# Varying an antibody Fv against a Streptomyces PqqD family protein

The starting design is an antibody Fv that sits across helices, strands and loops of its target, a PqqD family protein from Streptomyces.

Target: MPLLQLTERTAFDPADGAGILLGGSQGDYFELNPVATLMLQAALRYDTAEEAVSHLRERIDASEDTLREGLADLTAQLAEKRLAEPGRTPTSSS

Starting design: VH: QVQLVQSGAEVKKPGASVKVSCKAFGYTFSFYEIHWVRQAPGQGLEWVGWIDAGFRETNYAQKFQGRVTMTRDTSISTAYMELSRLRSDDTAVYYCARGNSFLNGLDIWGQGTMVTVSS VL: DIQMTQSPSSVSASVGDRVTIACRASESVDIRLNWYQQRPGKAPQLLIYAARFLESGVPSRFSGSGSGTDFTLTINSLQPEDFATYYCQQHYNEPLTFGGGTKLEIK

This is the structural model for those sequences.
């Protein structure tokens, strides 16, 4: 389960580094700057903040704590706009 | 609580340089662009350029190429704009503004820094 | 460079009036157009992004429309705090360019 999942009617296109989000229910359109695009890609790809932060540190001049804070902020902004929701932590099966 | 705080007013002579600072508070500095926009007294807004705090990329309006340098120090969440070879028509309020992570709107603006160029 | 032309350059109106401000781009900017409000002595504030979406905290009496080259900002039921200068700004191509501004004066 990735850190973040887009809502069912939301589409994301990373478009040459300036990503585009389309919110299907009202046809809303959002552009992301290149850093936000990388952060969203990492949040959609990786299961843990640690993995996402490790990847992002290779590309963005920021500390680990700063990147964790940024991922949380991105998550909150997308949730407020109903474009995404945090990935649910599954019940342990081990 | 999210804000940009700029350095104080400057008075310069023609031919000098000025360096204006812009310190960010309350958000993750490396995730946004900082744009610089100036406004001559009684005039409209003119875009000078931007710096991407995370990638250290810059882009300047052609009018300012060769005279402007934009830098940043992520450790203190501060952006800088230096304008050299000043002339009287560079007299303006210089604003820094954060590029919104959505739609590239300038959603947070500093208070402005008056730069006066006079002989 | 994409030139942004605003009209009118100034307008006087009464509280409660509906005011419309036009912005024209010299070439298509798609929907990559923002509107800012600048009150006297203050920094500009973002009102509208992507031609039609209100920034958080902006009153619903403000609305934007248009795409391509022709855009409008509309203020319904004008309030005393709406006395300001309004700027459109494109971000389709660099350099980013602003319109010349429309000064809204309350009668």
């Amino acid at each position: 389960m990735p850190l973040l999942q887009l809502t069912e009617r939301t589409a994301f296109d990373p478009a040459d580094g300036a990503g585009i989000l389309l919110g299907g229910s009202q046809g809303d359109y959002f552009e992301l700057n290149p850093v936000a695009t990388l952060m969203l890609q990492a949040a959609l790809r990786y299961d843990t903040a640690e993995e996402a932060v490790s990847h992002l540190r290779e590309r963005i001049d920021a500390s680990e704590d700063t990147l964790r804070e940024g991922l949380a902020d991105l998550t909150a902004q997308l949730a407020e706009k109903r474009l995404a929701e945090p990935g649910r932590t599954p019940t342990s099966s081990s | 609580q999210v804000q940009l705080v700029q350095s104080g007013a400057e008075v310069k002579k023609p031919g000098a340089s000025v360096k204006v600072s812009c310190k960010a508070f309350g958000y993750t500095f490396s995730f946004y662009e900082i744009h610089w926009v100036r406004q001559a007294p009684g005039q409209g807004l003119e875009w000078v350029g931007w710096i991407d705090a995370g990638f250290r990329e810059t882009n300047y309006a052609q009018k300012f190429q060769g005279r402007v340098t934009m830098t940043r120090d992520t450790s203190i969440s501060t952006a800088y704009m230096e304008l050299s070879r000043l002339r009287s028509d560079d007299t303006a309020v210089y604003y820094c503004a954060r590029g919104n992570s959505f739609l590239n709107g300038l959603d947070i603006w500093g208070q402005g820094t008056m730069v006066t160029v006079s002989s | 460079d994409i030139q942004m032309t605003q009209s009118p350059s100034s307008v006087s109106a009464s509280v409660g009036d509906r005011v419309t401000i036009a912005c024209r781009a010299s070439e298509s900017v798609d929907i990559r157009l923002n509107w800012y409000q600048q009150r006297p002595g203050k920094a500009p504030q973002l009102l509208i992004y992507a031609a039609r979406f209100l920034e958080s905290g902006v009153p619903s009496r403000f609305s934007g429309s248009g795409s391509g080259t022709d855009f409008t900002l509309t203020i319904n039921s004008l309030q005393p705090e709406d006395f300001a200068t309004y700027y459109c700004q494109q971000h389709y191509n660099e350099p980013l360019t602003f319109g010349g501004g429309t000064k809204l004066e309350i009668k």

Numbering is sequential along each chain. VH Phe31 lies against target Val35, Met39, Ile60, Leu67 and Gly70, while VH Phe102 rests between the strand carrying target Phe30 and the helix carrying Leu78. Several VH polar groups surround target Asp61, and VL meets the target from Asp28 to Glu31. All structures and binding effects described here are computed, not measured.

## 1. VH E33D

What follows from shortening this CDR-H1 acid?

Prediction: E33D is expected to leave affinity about the same, so the starting design remains the current lead. Glutamate only grazes target Asn33 and Pro34, and aspartate grazes Asn33 alone. A hydrogen bond from VH Thr74 to target Asp61 disappears without evident cost.

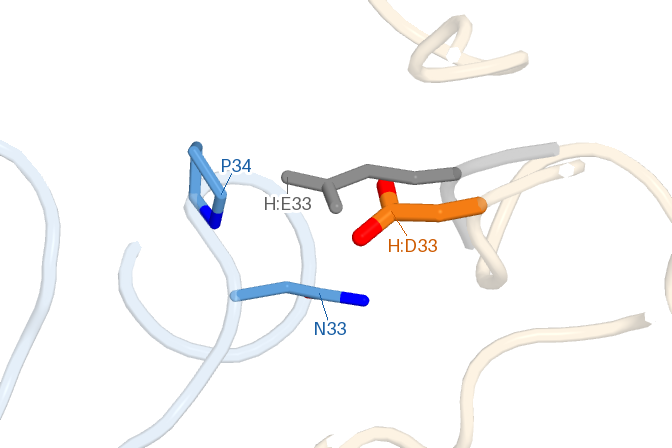
VH E33D, with the old side chain gray, the new one orange, and target Asn33 and Pro34 blue. Dashes in these pictures mark polar contacts in a single prediction; a bond that most other predictions lack is treated as absent in the text.

## 2. VH F102N

How does a small amide compare with an aromatic ring in CDR-H3?

Prediction: F102N is expected to reduce affinity and is dropped. Phenylalanine nestles among target Phe30, Leu32, Gln77, Leu78 and Lys81. The mutant cannot be placed reliably, but asparagine is probably too small and polar for this largely hydrophobic patch.

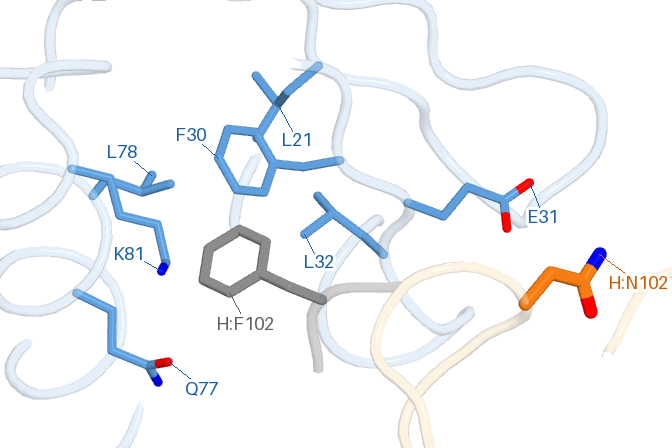
VH F102N laid onto the earlier design's pose, near target Phe30, Leu32, Gln77, Leu78 and Lys81.

## 3. VH T28F

What does a ring do in place of this CDR-H1 threonine?

Prediction: Expected affinity hardly moves with T28F, and the current lead stands. The side chain trades contact with target Thr66 for Glu69, while VH Phe102 exchanges target Lys81 for Leu74. These trades may simply balance.

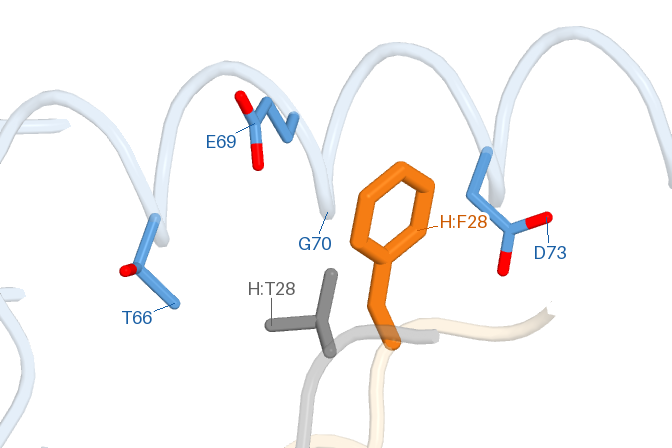
VH T28F beside target Thr66, Glu69, Gly70 and Asp73.

## 4. VH F102W

What if the CDR-H3 aromatic grows?

Prediction: F102W is expected to preserve affinity and is not carried forward. Tryptophan keeps phenylalanine's packing partners and adds a hydrogen bond to target Gln77. Such a bond can yield little, since its partners must first give up water.

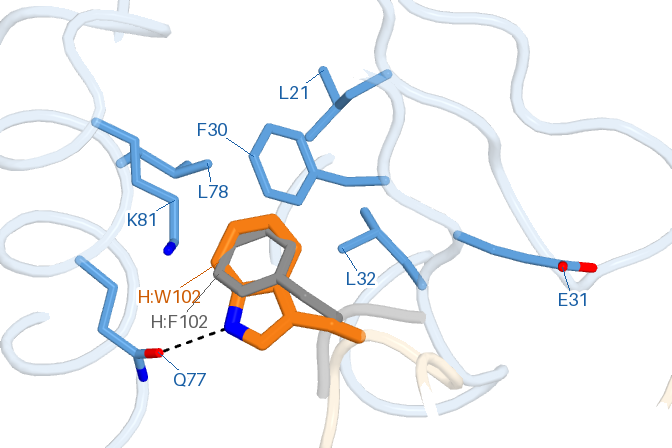
VH F102W among target Phe30, Leu32, Gln77, Leu78 and Lys81.

## 5. VH L103T

How does a smaller, more polar residue fare at this CDR-H3 position?

Prediction: L103T is expected to enhance affinity, and the mutant becomes the current lead. Leucine lies against target Glu31 and shares a backbone hydrogen bond with it. Threonine instead meets target Phe30, and the backbone bond passes to VH Phe102, which also reaches target Leu74. VL Ala50 gains contact with target Tyr29.

Meanwhile, VH Thr28 leaves target Thr66, and VH Ser30 and Thr74 lose their hydrogen bonds to target Asp61. Better seating of CDR-H3 along the strand may outweigh those losses.

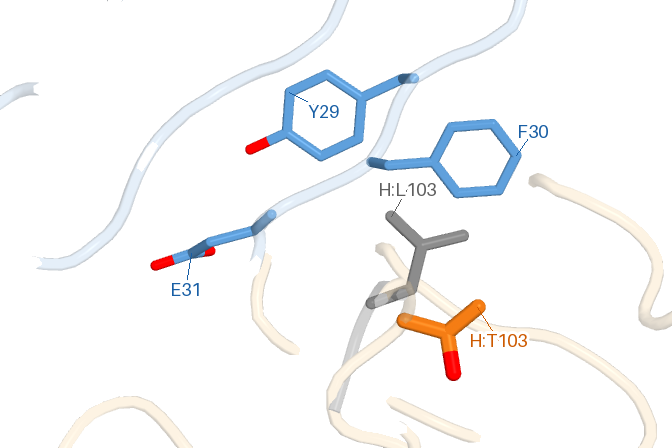
VH L103T alongside target Tyr29, Phe30 and Glu31.

## 6. VH F55L

What happens when a CDR-H2 ring gives way to a branched aliphatic side chain?

Prediction: F55L is expected to enhance affinity greatly and joins L103T in the current lead. Phenylalanine contacts target Val35 and Ile60, whereas leucine contacts Pro34 and Val35. VH Ser30 recovers its hydrogen bond to the target Asp61 backbone, although VH Tyr32 loses one to target Gln77. Leucine may fit this helix surface more comfortably, but the contacts alone do not explain so large an effect.

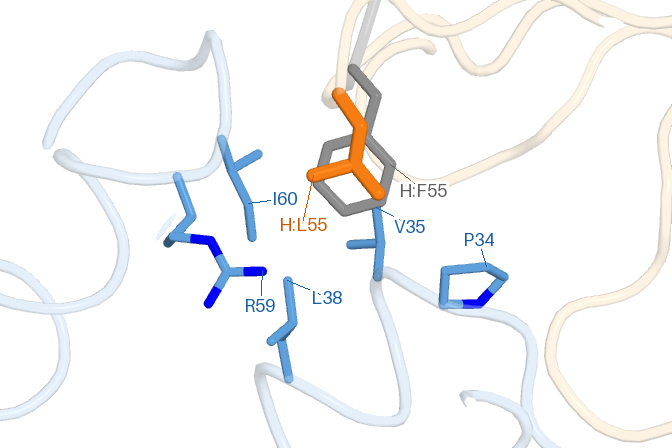
VH F55L near target Pro34, Val35, Leu38 and Ile60.

## 7. VH G54F

What comes of giving this CDR-H2 glycine an aromatic side chain?

Prediction: G54F is expected to reduce affinity sharply, so glycine stays. Its backbone hydrogen bond with target Asp61 gives way to packing against Val35, Met39, Ile60 and Thr66. VH Ser30 also loses its bond to target Asp61, and VH Phe31 loses its bond to target Asn33 and its contact with Thr66.

New hydrogen bonds link VH Thr28, Tyr32 and Ser101 to target Asp73, Gln77 and Asn33, respectively. They apparently cannot compensate for the disturbance around target Asp61.

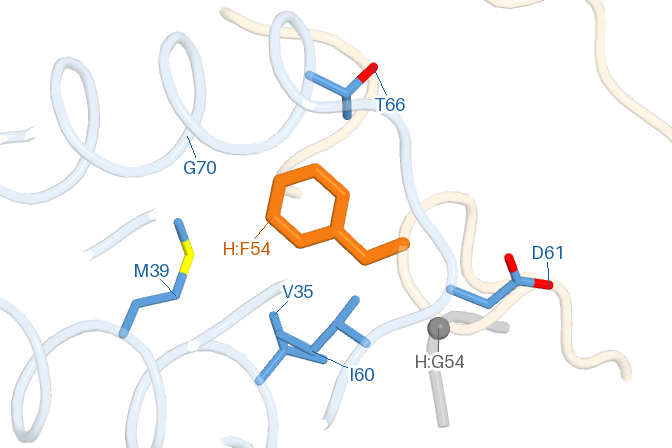
VH G54F with target Val35, Met39, Ile60, Asp61 and Thr66.

## 8. VH S101L

How does leucine compare with serine in CDR-H3?

Prediction: No clear affinity change is expected from S101L, and serine is retained. Both residues form a backbone hydrogen bond with target Asn33, and leucine also touches Ala36. The contribution here seems to come mainly from the backbone.

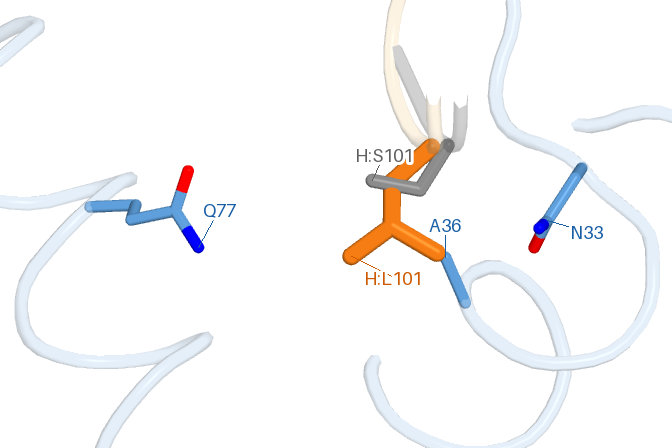
VH S101L near target Asn33, Ala36 and Gln77.

## 9. VH S30R

What is the effect of a long, positive side chain in CDR-H1?

Prediction: S30R is expected to reduce affinity markedly and is set aside. Serine hydrogen-bonds to the backbone of target Asp61. Arginine may be too long to replace that close contact, though the mutant's placement is too uncertain to tell.

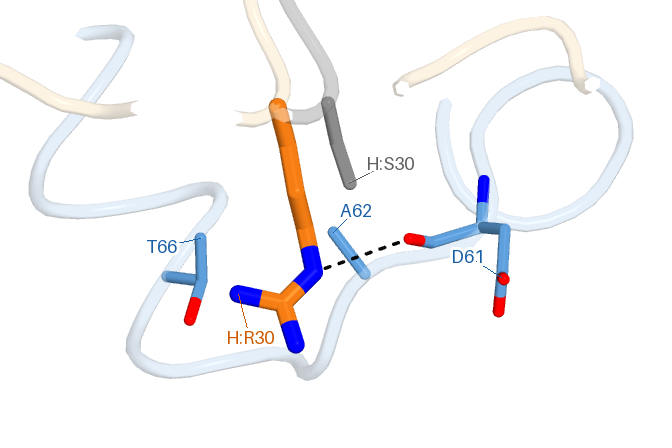
VH S30R beside target Asp61, Ala62 and Thr66.

## 10. VH E33I

What if the CDR-H1 acid becomes hydrophobic?

Prediction: Enhanced affinity is expected from E33I, which enters the current lead. Glutamate skims target Pro34, and isoleucine only brushes Asn33 and Pro34, so direct contacts explain little. VH Leu55 does gain packing against target Ile60. Removing a charge that aspartate would have kept may also make it cheaper to exclude water here.

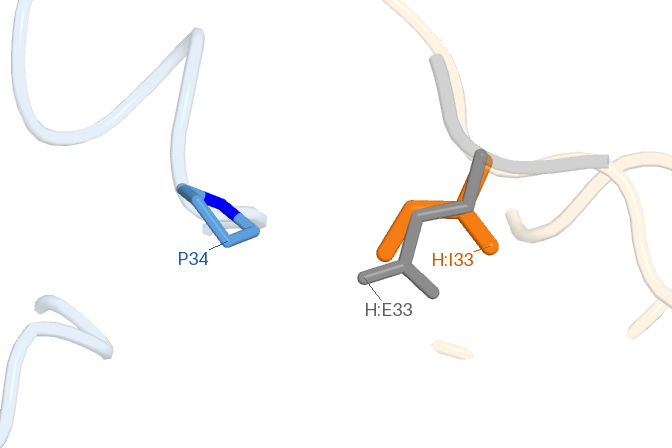
VH E33I next to target Pro34.

## 11. VH I33F

How does a larger hydrophobic residue do at the same position?

Prediction: I33F is expected to reduce affinity, so isoleucine remains. The ring turns a glancing contact with target Pro34 into real packing, and VH Thr103 picks up target Phe30. These gains do not explain the decline; the ring may crowd neighbouring binder loops.

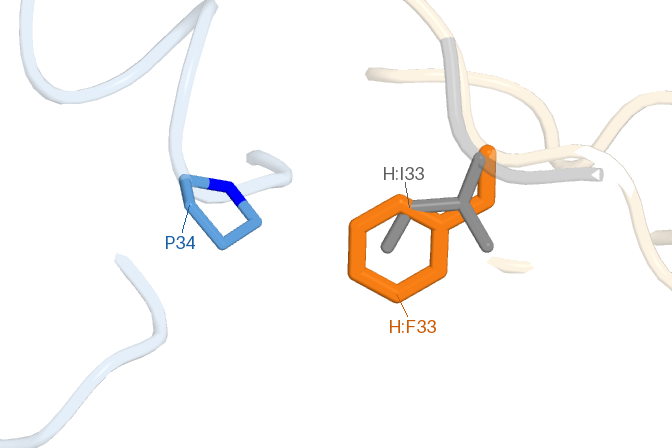
VH I33F next to target Pro34.

## 12. VH L55P

What does proline do in CDR-H2?

Prediction: A large reduction in affinity is expected with L55P, which is discarded. In the current lead, leucine rests on target Val35, Leu38 and Ile60. No dependable binding geometry emerges for the mutant. Proline plausibly lacks the reach, and its constrained backbone may distort the loop beside VH Gly54.

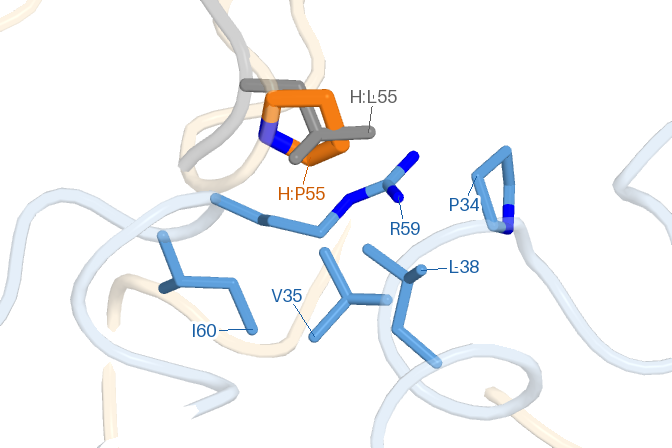
VH L55P near target Pro34, Val35, Leu38 and Ile60.

## 13. VH F102I

How does an aliphatic residue compare with the CDR-H3 phenylalanine?

Prediction: F102I is expected to reduce affinity, and the current lead is unchanged. Isoleucine keeps target Phe30, Leu32 and the backbone bond with Glu31, but misses Leu74, Gln77, Leu78 and Lys81. VL Phe53 also loses target Tyr29. With the asparagine and tryptophan mutants, this suggests that a large ring is needed to span strand and helix.

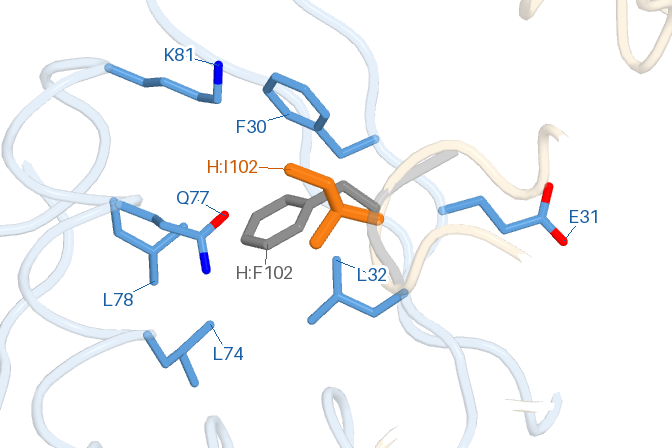
VH F102I among target Phe30, Leu32, Leu74, Gln77, Leu78 and Lys81.

## 14. VL I31V

What follows from trimming a carbon in CDR-L1?

Prediction: Affinity is expected to stay level with I31V, and the substitution is not adopted. Isoleucine leans on target Tyr29, whereas valine makes no consistent target contact. VL Phe53 loses the same tyrosine, suggesting that these contacts contribute little.

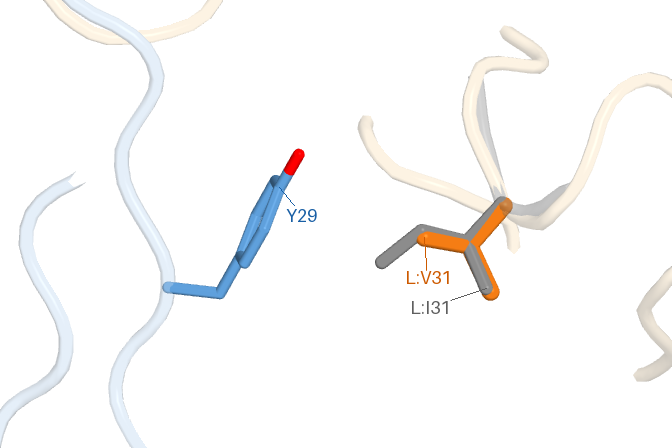
VL I31V beside target Tyr29.

## 15. VH G54R

What if the CDR-H2 glycine takes a positive charge?

Prediction: G54R is expected to reduce affinity severely and is rejected. Glycine pairs its backbone with that of target Asp61, and the mutant has no trustworthy pose. Since phenylalanine also fares badly, the site probably requires glycine's small size or backbone flexibility.

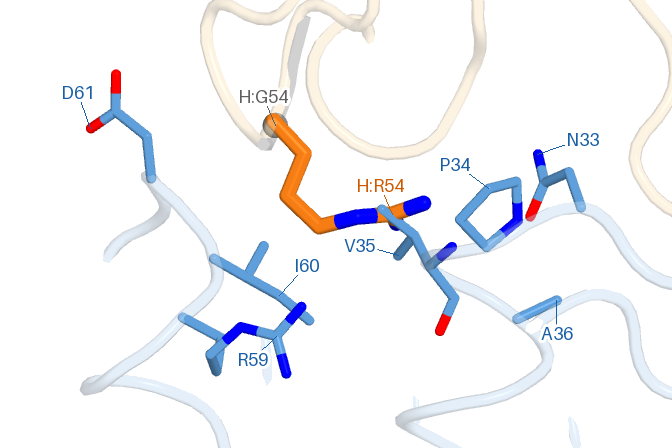
VH G54R laid onto the earlier design's pose, near target Val35, Arg59, Ile60 and Asp61.

## What the target wants from a binder

The highest-ranked design carries VH E33I, F55L and L103T. It is expected to have far higher affinity than the start, and its interface is modelled with confidence.

Final design: VH: QVQLVQSGAEVKKPGASVKVSCKAFGYTFSFYIIHWVRQAPGQGLEWVGWIDAGLRETNYAQKFQGRVTMTRDTSISTAYMELSRLRSDDTAVYYCARGNSFTNGLDIWGQGTMVTVSS VL: DIQMTQSPSSVSASVGDRVTIACRASESVDIRLNWYQQRPGKAPQLLIYAARFLESGVPSRFSGSGSGTDFTLTINSLQPEDFATYYCQQHYNEPLTFGGGTKLEIK

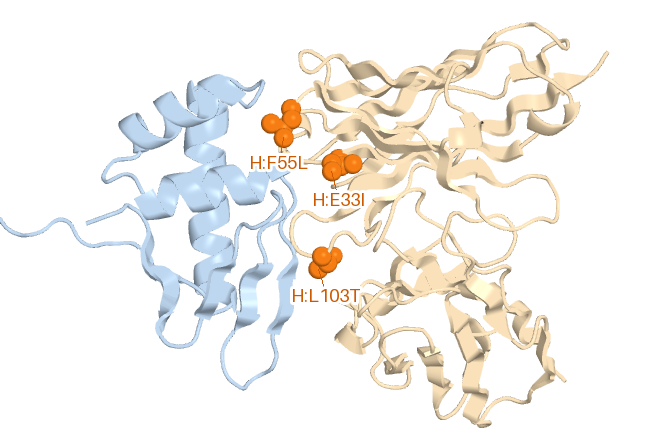
The final complex, with the target pale blue, the binder pale orange and the side chains that differ from the start as orange spheres.

The predictions favor an aromatic residue at VH 102, bridging target Phe30 and Leu32 to the helix from Leu74 to Lys81. They prefer moderate size elsewhere: leucine at VH 55 against target Val35, Leu38 and Ile60, isoleucine at VH 33 near target Pro34, and threonine at VH 103 beside the strand.

Around target Asp61, they favor keeping VH Ser30 and Gly54, small residues that bond to its backbone. VH Arg56 and Arg72 form salt bridges with that aspartate, VL Arg32 pairs with target Glu31, and VH Phe31 covers the patch around target Met39, although no mutant tests these residues. VH 28, VH 101 and VL 31 tolerate the substitutions tried.

The predictions argue against bulky residues at VH 54, arginine at VH 30, proline at VH 55, phenylalanine at VH 33 or 55, and smaller, nonaromatic side chains at VH 102.